Editing an antibody Fv against a RelE/ParE family toxin

Our target was a type II toxin-antitoxin system RelE/ParE family toxin from Phenylobacterium sp., or possibly one domain of it: MKVIWASSARDDVNSIVLHIAEDNVDAALRMGDRIESAVGRLDSISLRTRRGRVDGTRELVVTGTPYVVVLAITDDVVGVVRVLHGAQAWPPQGS

Our starting binder was this antibody Fv: VH: EVQLVESGGVVVQPGGSLRLSCAASGFAFDESYMSWVRQAPGKGLEWVSLIKWDELLIYYADSVKGRFTISRDNSKNSLYLQMSSLRAEDTALYYCASDIKEPGRYSGLAMDVWGKGTTVTVSS VL: DIQMTQSPSSLSASVGDRVTITCQASQVIDNKLNWYQQKPGKAPKLLIYDASKLHTGVPSRFSGSGSGTDFTFTISSLQPEDIATYYCQQTHKAPVTFGPGTKVDIK

Computed backbone of the complex, before any changes:
């Protein structure tokens, strides 16, 4: 399985980390590593994900955090589309 | 030998653009946080930007946000800083710096490897 | 943003003297403070990280202490090669900030 991060998902992670870093840089760096590691452990997609709120996506809850990773999955590729706070509205209006 | 070598600093007009490069050798670049730190003539050090080895964390100082873009190419052991909309206050010696992980050291922004710097002068 | 101040801004001392530099943060930064040495015309060199931990290869005459907002850097016996400007840096909260520096000269 090949994991590809969309620019939107990279921007999401960066926004999360920057927000935390205003208060605690070490905590921010640990959160970034935790999100990346959760996605990196997806050797078997069906074991760790659930059906996403948007058709054709799956969602991975990052254990012990409020974050949810939105995935677009094909036979060969795991596309990381978004990383959202669980309270965020998803999908956007009109999608 | 662990080494960082910056290049690309020149004299440029306000509003201009410039790309700085940093070539790394002698350490695992693809496992290192990389930073740009600048020092204006006769002044102290200012942290400009940070990029994580996997590019999932990128940080900019407020003074350069929206004008500078940090990037890296791990296959070439190279770090870059694309600068645009340059201002007189961007005049400085620009250092490439790295936090090379040591056994027992907590990850952070303690920069233990530095280049010699490359000078950017923004002048009319 | 966390502002860092250093005292004194400059000093002169004799070889063998004990030199003390202080660094103060405008907010609590726990122990996330580093000390750098910058010799004239050279890049900075990391000496102390996490307030008190000596970086590999740094002579034992250098030491650091403190936590919270008040930090101290000490050279126990000043040597001629210690002529430099010394900077503190906090890494607890973004943006990461440096102190203004303390210039150390030999009499």
């Amino acid at each position: 399985m090949k994991v590809i991060w969309a620019s939107s998902a990279r921007d999401d992670v960066n926004s999360i980390v920057l927000h935390i870093a205003e208060d605690n840089v070490d905590a921010a760096l640990r959160m970034g590593d935790r999100i990346e590691s959760a996605v990196g452990r997806l050797d078997s997609i069906s074991l760790r994900t659930r059906r996403g709120r948007v058709d054709g996506t799956r969602e991975l809850v990052v254990t012990g955090t409020p974050y949810v990773v939105v995935l677009a999955i094909t036979d060969d590729v795991v596309g990381v589309v978004r990383v959202l706070h669980g309270a965020q509205a998803w999908p956007p209006q009109g999608s | 030998e662990v080494q960082l070598v910056e290049s690309g600093g020149v004299v440029v007009q306000p509003g201009g653009s410039l790309r700085l490069s940093c070539a790394a050798s002698g350490f695992a670049f693809d496992e290192s946080y990389m930073s740009w730190v600048r020092q204006a003539p006769g002044k102290g050090l200012e942290w400009v930007s940070l990029i994580k080895w996997d590019e999932l964390l990128i940080y900019y100082a407020d003074s350069v946000k929206g004008r500078f873009t940090i990037s890296r190419d791990n296959s070439k052991n190279s770090l870059y800083l694309q600068m645009s909309s340059l201002r007189a206050e961007d005049t400085a010696l620009y250092y490439c710096a790295s936090d090379i992980k040591e056994p027992g050291r907590y990850s952070g922004l303690a920069m233990d490897v530095w280049g010699k710097g490359t000078t950017v002068t923004v002048s009319s | 943003d966390i502002q860092m101040t250093q005292s004194p801004s400059s000093l002169s001392a004799s070889v063998g003297d004990r030199v003390t530099i202080t660094c103060q943060a405008s907010q609590v930064i726990d122990n996330k403070l580093n000390w750098y040495q910058q010799k004239p015309g050279k890049a900075p060199k990391l000496l102390i990280y996490d307030a008190s931990k000596l970086h590999t290869g740094v002579p034992s005459r250098f030491s650091g202490s403190g936590s919270g907002t008040d930090f101290t850097f000490t050279i126990s016996s000043l040597q001629p090669e210690d002529i430099a400007t010394y900077y503190c840096q906090q890494t607890h909260k973004a943006p990461v900030t440096f102190g203004p520096g303390t210039k150390v000269d030999i009499k």

The site was mostly helical, running from R10 to E36, with W5 joining from a strand. It mixed hydrophobic residues, such as V17, L18, V25 and L29, with acids, such as D26, D33 and E36. I'll mark the binder's heavy and light chains with H: and L: and leave target residues bare, numbering sequentially along each chain.

At the start, CDR-H2 reached from W5 to E36, while CDR-H1 met L29 and CDR-H3 met V25. CDR-L1 engaged D26, and CDR-L3 lay along A21 to V25. Keep in mind that every structure and binding effect here, however plausible, was computed rather than measured.

Variant 1. After H:D54Y and L:A94P, predicted binding was far worse than that of the running best, our starting design. H:D54 had made a backbone hydrogen bond to R10, and L:A94 one to A21. The variant could not be placed reliably on the target. Proline has no backbone NH to donate and tyrosine needs room, so either edit could have been responsible.

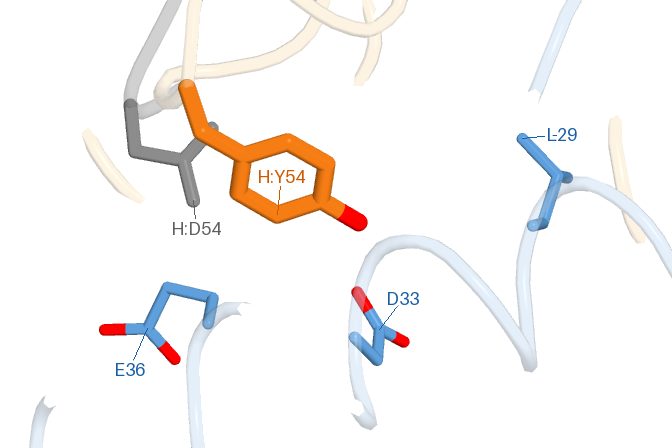
H:D54Y, overlaid on the earlier pose near L29, D33 and E36, with the old side chain gray, the new one orange and target residues blue. In every panel, a dashed line is a polar contact in that particular model; only those that persist from model to model count as bonds in the text.

Variant 2. In terms of predicted binding, H:Y59R was a large step backward. The tyrosine had rested against L18, and with arginine no dependable binding arrangement emerged. A flexible, charged side chain was probably a poor substitute for a ring on this hydrophobic patch.

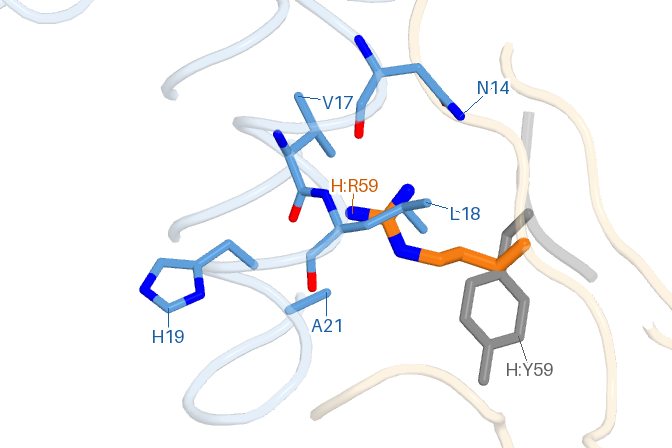
H:Y59R, overlaid on the earlier pose near V17, L18 and A21.

Variant 3. The H:Y33W variant's modelled grip was far looser than before. H:Y33 had leaned on L29, but the position of the edited binder was uncertain. Tryptophan is also aromatic, so my inference is that its larger ring system did not fit the space.

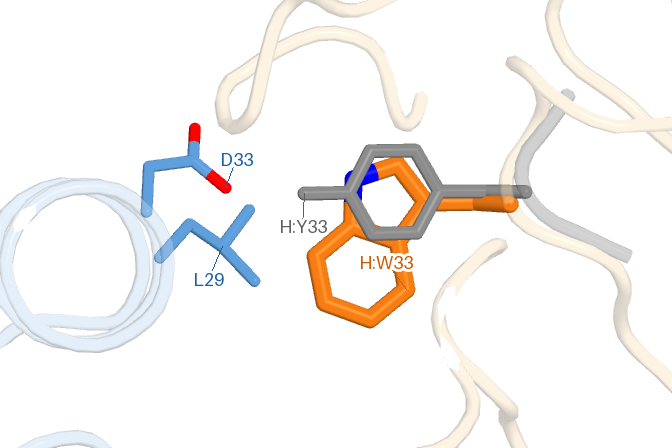
H:Y33W, overlaid on the earlier pose beside L29 and D33.

Variant 4. Next came H:Y59S, and the prediction was a looser binder than the running best. Where tyrosine had covered L18, serine only grazed it. Taken with the arginine result, this suggested that L18 needed a broad nonpolar surface opposite it.

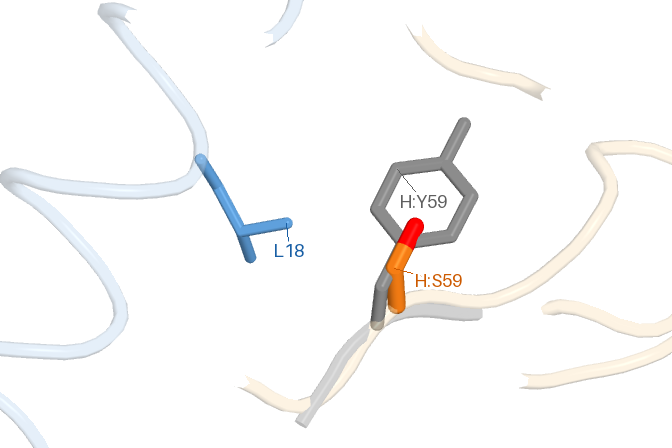
H:Y59S, shown with L18.

Variant 5. L:K93G was predicted to be detrimental to binding. The lysine had lain along E22 and D23, whereas glycine merely brushed A21, E22 and V25. Next door, L:H92 gained a hydrogen bond to the backbone of D23, but that apparently did not make up for the missing side chain or the flexibility glycine brings.

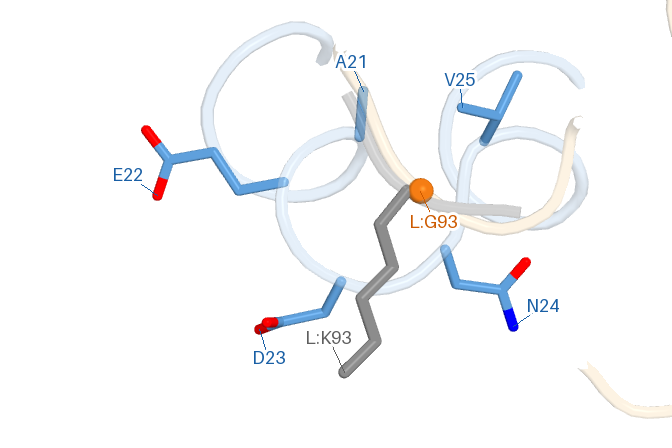
L:K93G, shown with the target stretch from A21 to V25.

Variant 6. Of the running best and the variant with H:L57V and H:Y106L, the better predicted binder was the variant. Valine kept the contact that leucine had made with V17. In CDR-H3, H:Y106 had only skimmed D26 and R30, and H:L106 skimmed D26 alone. These small changes did not explain the gain. Both edits were carried forward in the new running best.

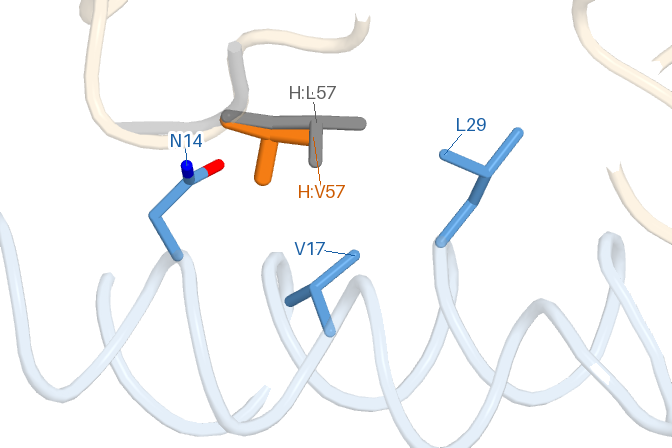
H:L57V, shown with N14, V17 and L29.

Variant 7. After H:K52Y and L:A94F, computed binding was far worse than that of the running best. H:K52 had formed a salt bridge with D33, and L:A94 had sat against A21. No trustworthy complex was obtained. Losing the positive charge and crowding in two rings were both plausible causes, and we could not separate them.

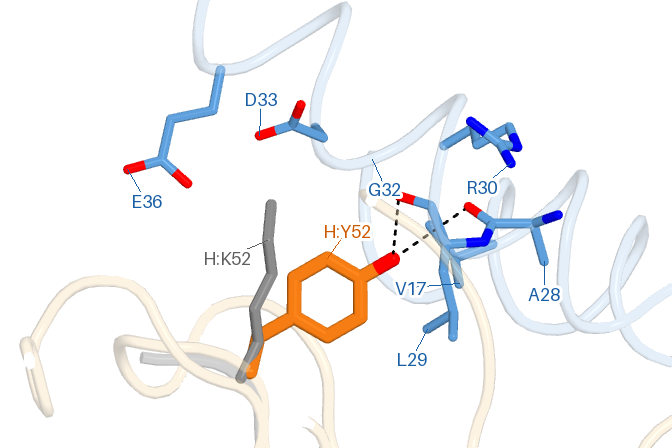
H:K52Y, shown with target residues including L29, D33 and E36.

Variant 8. For predicted binding, H:D54E with L:T91I was a step backward. H:D54 had sat close to the like charge of E36, and glutamate kept that charge while making only glancing contact with R10 and E36. Position L:91 hardly reached V25 with either side chain. Elsewhere, H:K52 settled against D33, but H:L109 lost its contact with V25, which may have contributed to the decline.

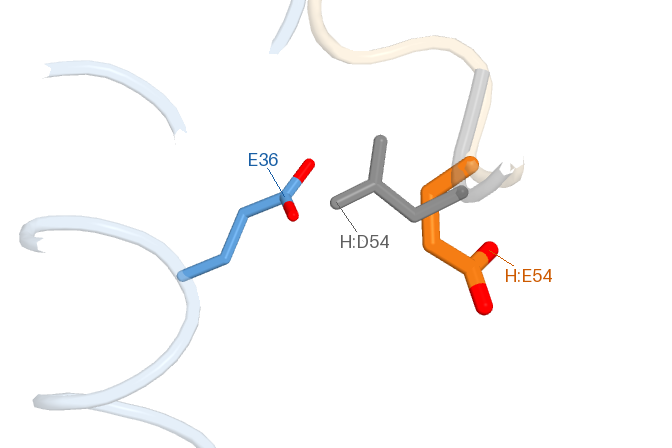
H:D54E, shown with E36.

Variant 9. With the reversion H:V57L, the modelled grip was about as tight as before. Leucine reached L18 as well as V17, to no evident benefit, so we kept valine. Since either aliphatic residue served here, the gain in variant 6 probably owed more to H:Y106L.

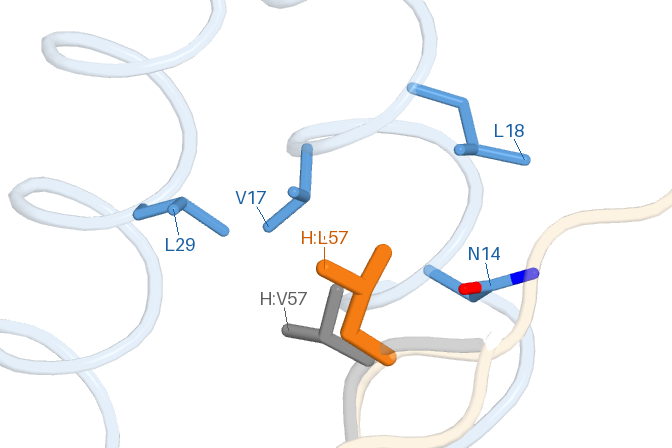
H:V57L, shown with N14, V17, L18 and L29.

Variant 10. For H:K52R with L:K32R, the prediction was a far looser binder. The two lysines had formed salt bridges, H:K52 with D33 and L:K32 with D26, and the variant found no convincing placement. Notice that both charges were preserved. Arginine's broad, flat tip may have been unsuitable at one site or both.

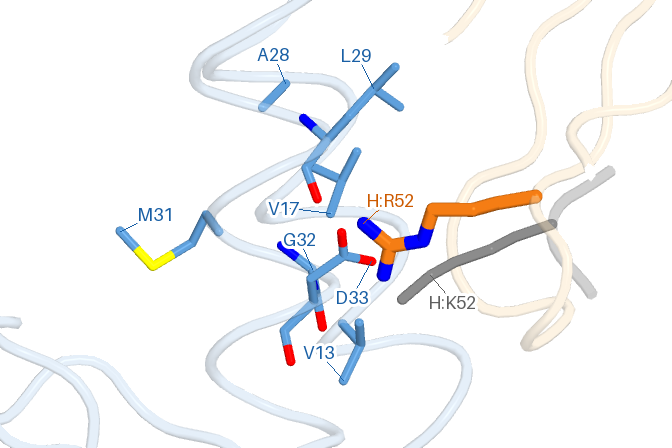
H:K52R, overlaid on the earlier pose near L29, G32 and D33.

Variant 11. H:D54N was predicted to be beneficial for binding. Aspartate had placed a negative charge beside E36, whereas asparagine, neutral and nearly the same shape, hydrogen-bonded to it. H:K52 also gained a salt bridge with E36, and L:H92 came into contact with N24. The likely lesson was that a repulsion had become an attraction. This variant became the running best.

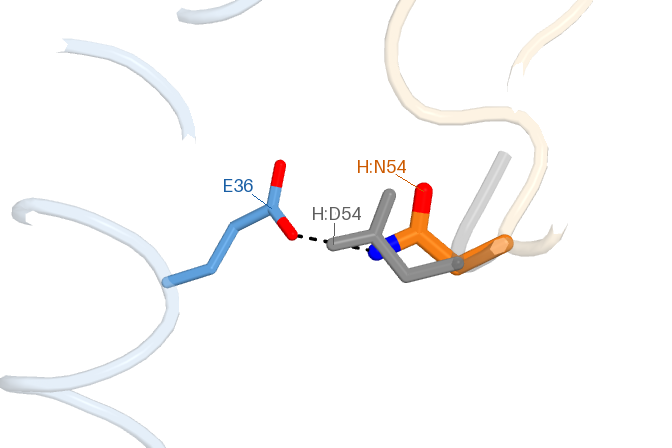
H:D54N, shown with E36.

Variant 12. Between the running best and the variant with H:Y33D and L:A94V, the prediction favored the running best by a wide margin. H:Y33 had covered L29, but aspartate made no lasting contact with the target. L:V94 kept alanine's backbone hydrogen bond and contact with A21, and added E22. That made the aspartate my main suspect, although the pairing left this unproven.

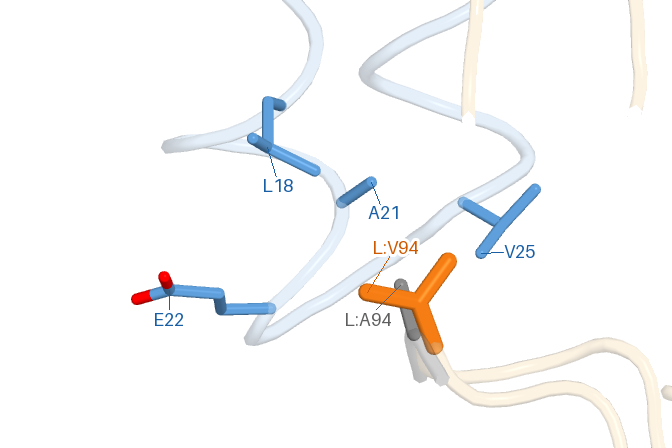
L:A94V, shown with L18, A21, E22 and V25.

Variant 13. After H:G108T and L:A94L, predicted binding was better than that of the running best. H:G108 had scarcely met L29. Threonine, with both a methyl and a hydroxyl, nestled against L29 and hydrogen-bonded to D26 through backbone and side chain. L:L94 preserved the interactions with A21 and extended to V25, while H:L109 picked up L29. Either edit could have helped, and both went into the new running best.

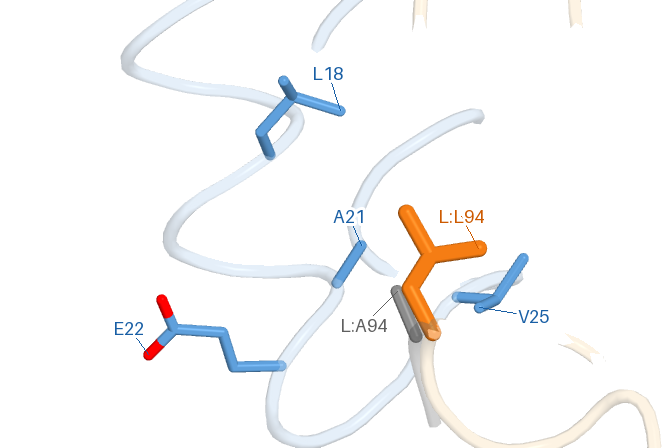
L:A94L, shown with L18, A21, E22 and V25.

Variant 14. In terms of computed binding, H:Y33V was a step backward. Unlike tyrosine, valine kept no stable contact with L29. The interface rearranged, with H:L106 meeting L29 and D33, and H:R105 forming a salt bridge with D26. However, H:K52 lost its bridge to D33, and H:T108 lost both hydrogen bonds to D26. Tyrosine therefore seemed to support its neighbors as well as cover L29.

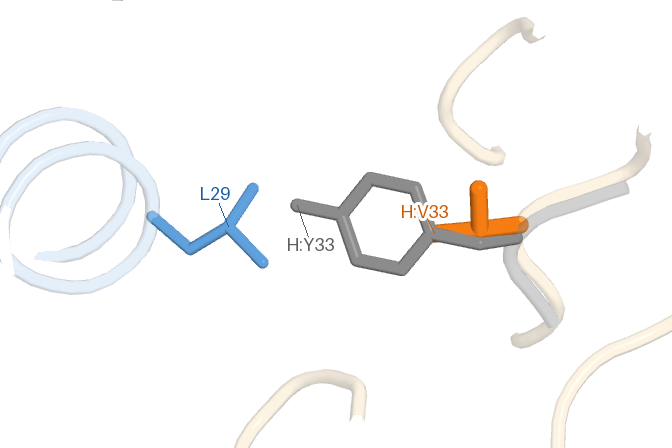
H:Y33V, shown with L29.

Variant 15. With H:I58G and L:L94Y, the modelled grip was far looser than before. H:I58 had made a backbone hydrogen bond to N14, which glycine did not maintain, perhaps because the loop became more flexible. L:Y94 held on to A21 but gave up V25, and L:K93 lost E22. New hydrogen bonds from H:Y33 and H:W53 to D33, and a contact between H:K52 and L29, evidently did not compensate.

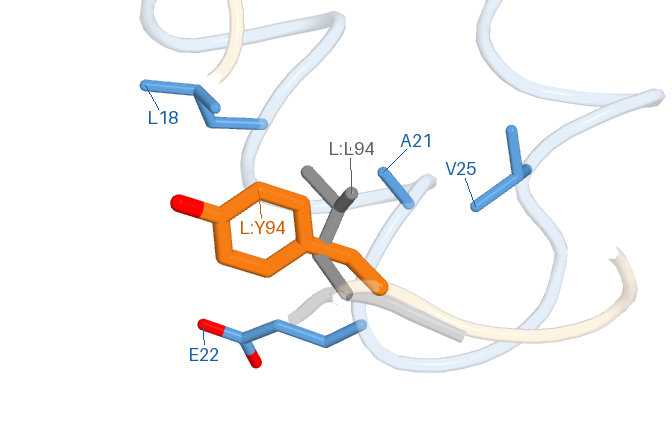
L:L94Y, shown with L18, A21, E22 and V25.

Variant 16. For H:K52Q, the prediction was a looser binder than the running best. Lysine had bridged both D33 and E36, while glutamine offered only a hydrogen bond to E36. H:N54 gained a backbone hydrogen bond to R10, but that seemed too little in exchange. This single edit gave our clearest argument for lysine's charge facing the two acids.

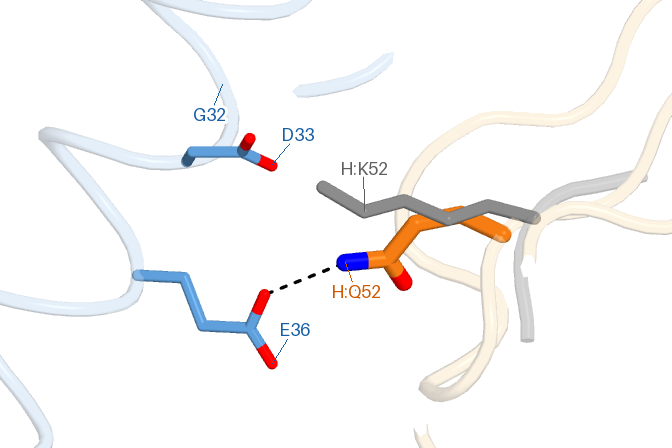
H:K52Q, shown with G32, D33 and E36.

Variant 17. Together, H:L56Q and L:K93M were predicted to be detrimental to binding. H:L56 had touched W5, R10 and E36, and the more polar glutamine let go of W5. Methionine lay along E22 and D23 as lysine had, but without the complementary charge. H:T108 also lost its side-chain hydrogen bond to D26, and H:L109 lost L29, so the cause could not be pinned on one edit.

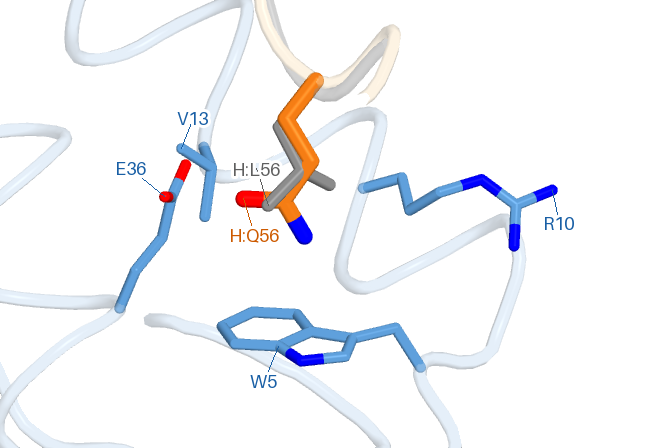
H:L56Q, shown with W5, R10, V13 and E36.

Variant 18. Of the running best and the variant with H:Y59F and H:T108D, the better predicted binder was the running best. Phenylalanine kept tyrosine's contact with L18 and added V17, and H:N54 gained a backbone hydrogen bond to R10. Aspartate, though, retained none of threonine's interactions with D26 and L29. An acid facing D26 was the likelier culprit, but neither edit was tried alone.

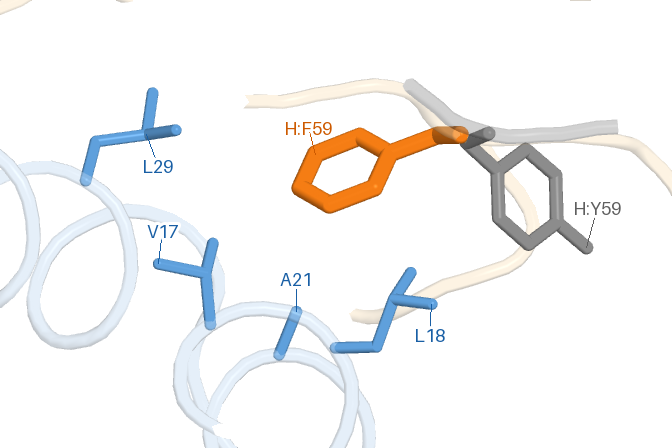
H:Y59F, shown with V17, L18, A21 and L29.

The best design overall was thus variant 13, carrying H:D54N, H:L57V, H:Y106L, H:G108T and L:A94L. Its interface was modelled with confidence, and it was predicted to bind far better than the start.

Here is its sequence: VH: EVQLVESGGVVVQPGGSLRLSCAASGFAFDESYMSWVRQAPGKGLEWVSLIKWNELVIYYADSVKGRFTISRDNSKNSLYLQMSSLRAEDTALYYCASDIKEPGRLSTLAMDVWGKGTTVTVSS VL: DIQMTQSPSSLSASVGDRVTITCQASQVIDNKLNWYQQKPGKAPKLLIYDASKLHTGVPSRFSGSGSGTDFTFTISSLQPEDIATYYCQQTHKLPVTFGPGTKVDIK

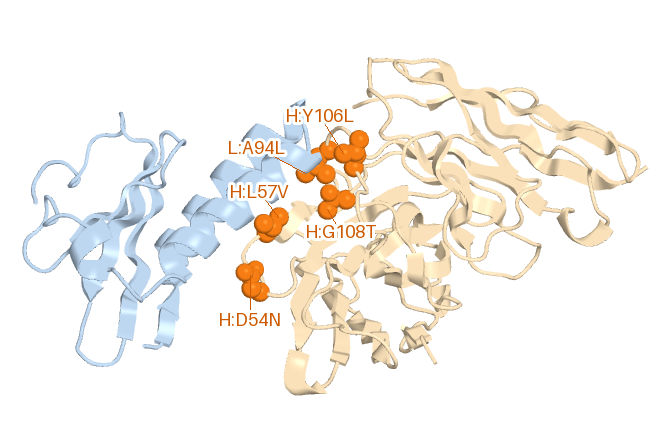
The whole final complex, with the target pale blue, the binder pale orange and side chains that differ from the start as orange spheres.

So what did this target want? Opposite its acids, the predictions favored lysines and neutral hydrogen-bond donors: H:K52 for D33 and E36, H:N54 for E36, L:K32 and H:T108 for D26, and L:K93 along E22 and D23.

Over its hydrophobic surface, they favored side chains of matching size: tyrosine at H:33 against L29, an aromatic ring at H:59 against L18, and valine or leucine at H:57 against V17. The best design also used H:L56 at W5, H:L109 at V25 and L29, and L:L94 at A21 and V25, and it carried H:L106 at the edge of the interface. Backbone hydrogen bonds from H:I58 to N14, L:H92 to V25 and L:L94 to A21 completed the fit.

The predictions argued against an acid at H:54, a larger or smaller residue at H:33, serine or arginine at H:59, glutamine at H:52 and glycine at L:93. With less certainty, because these edits came in pairs, they also disfavored aspartate at H:108, glycine at H:58, glutamine at H:56, proline or aromatic rings at L:94, and arginine in place of the salt-bridging lysines.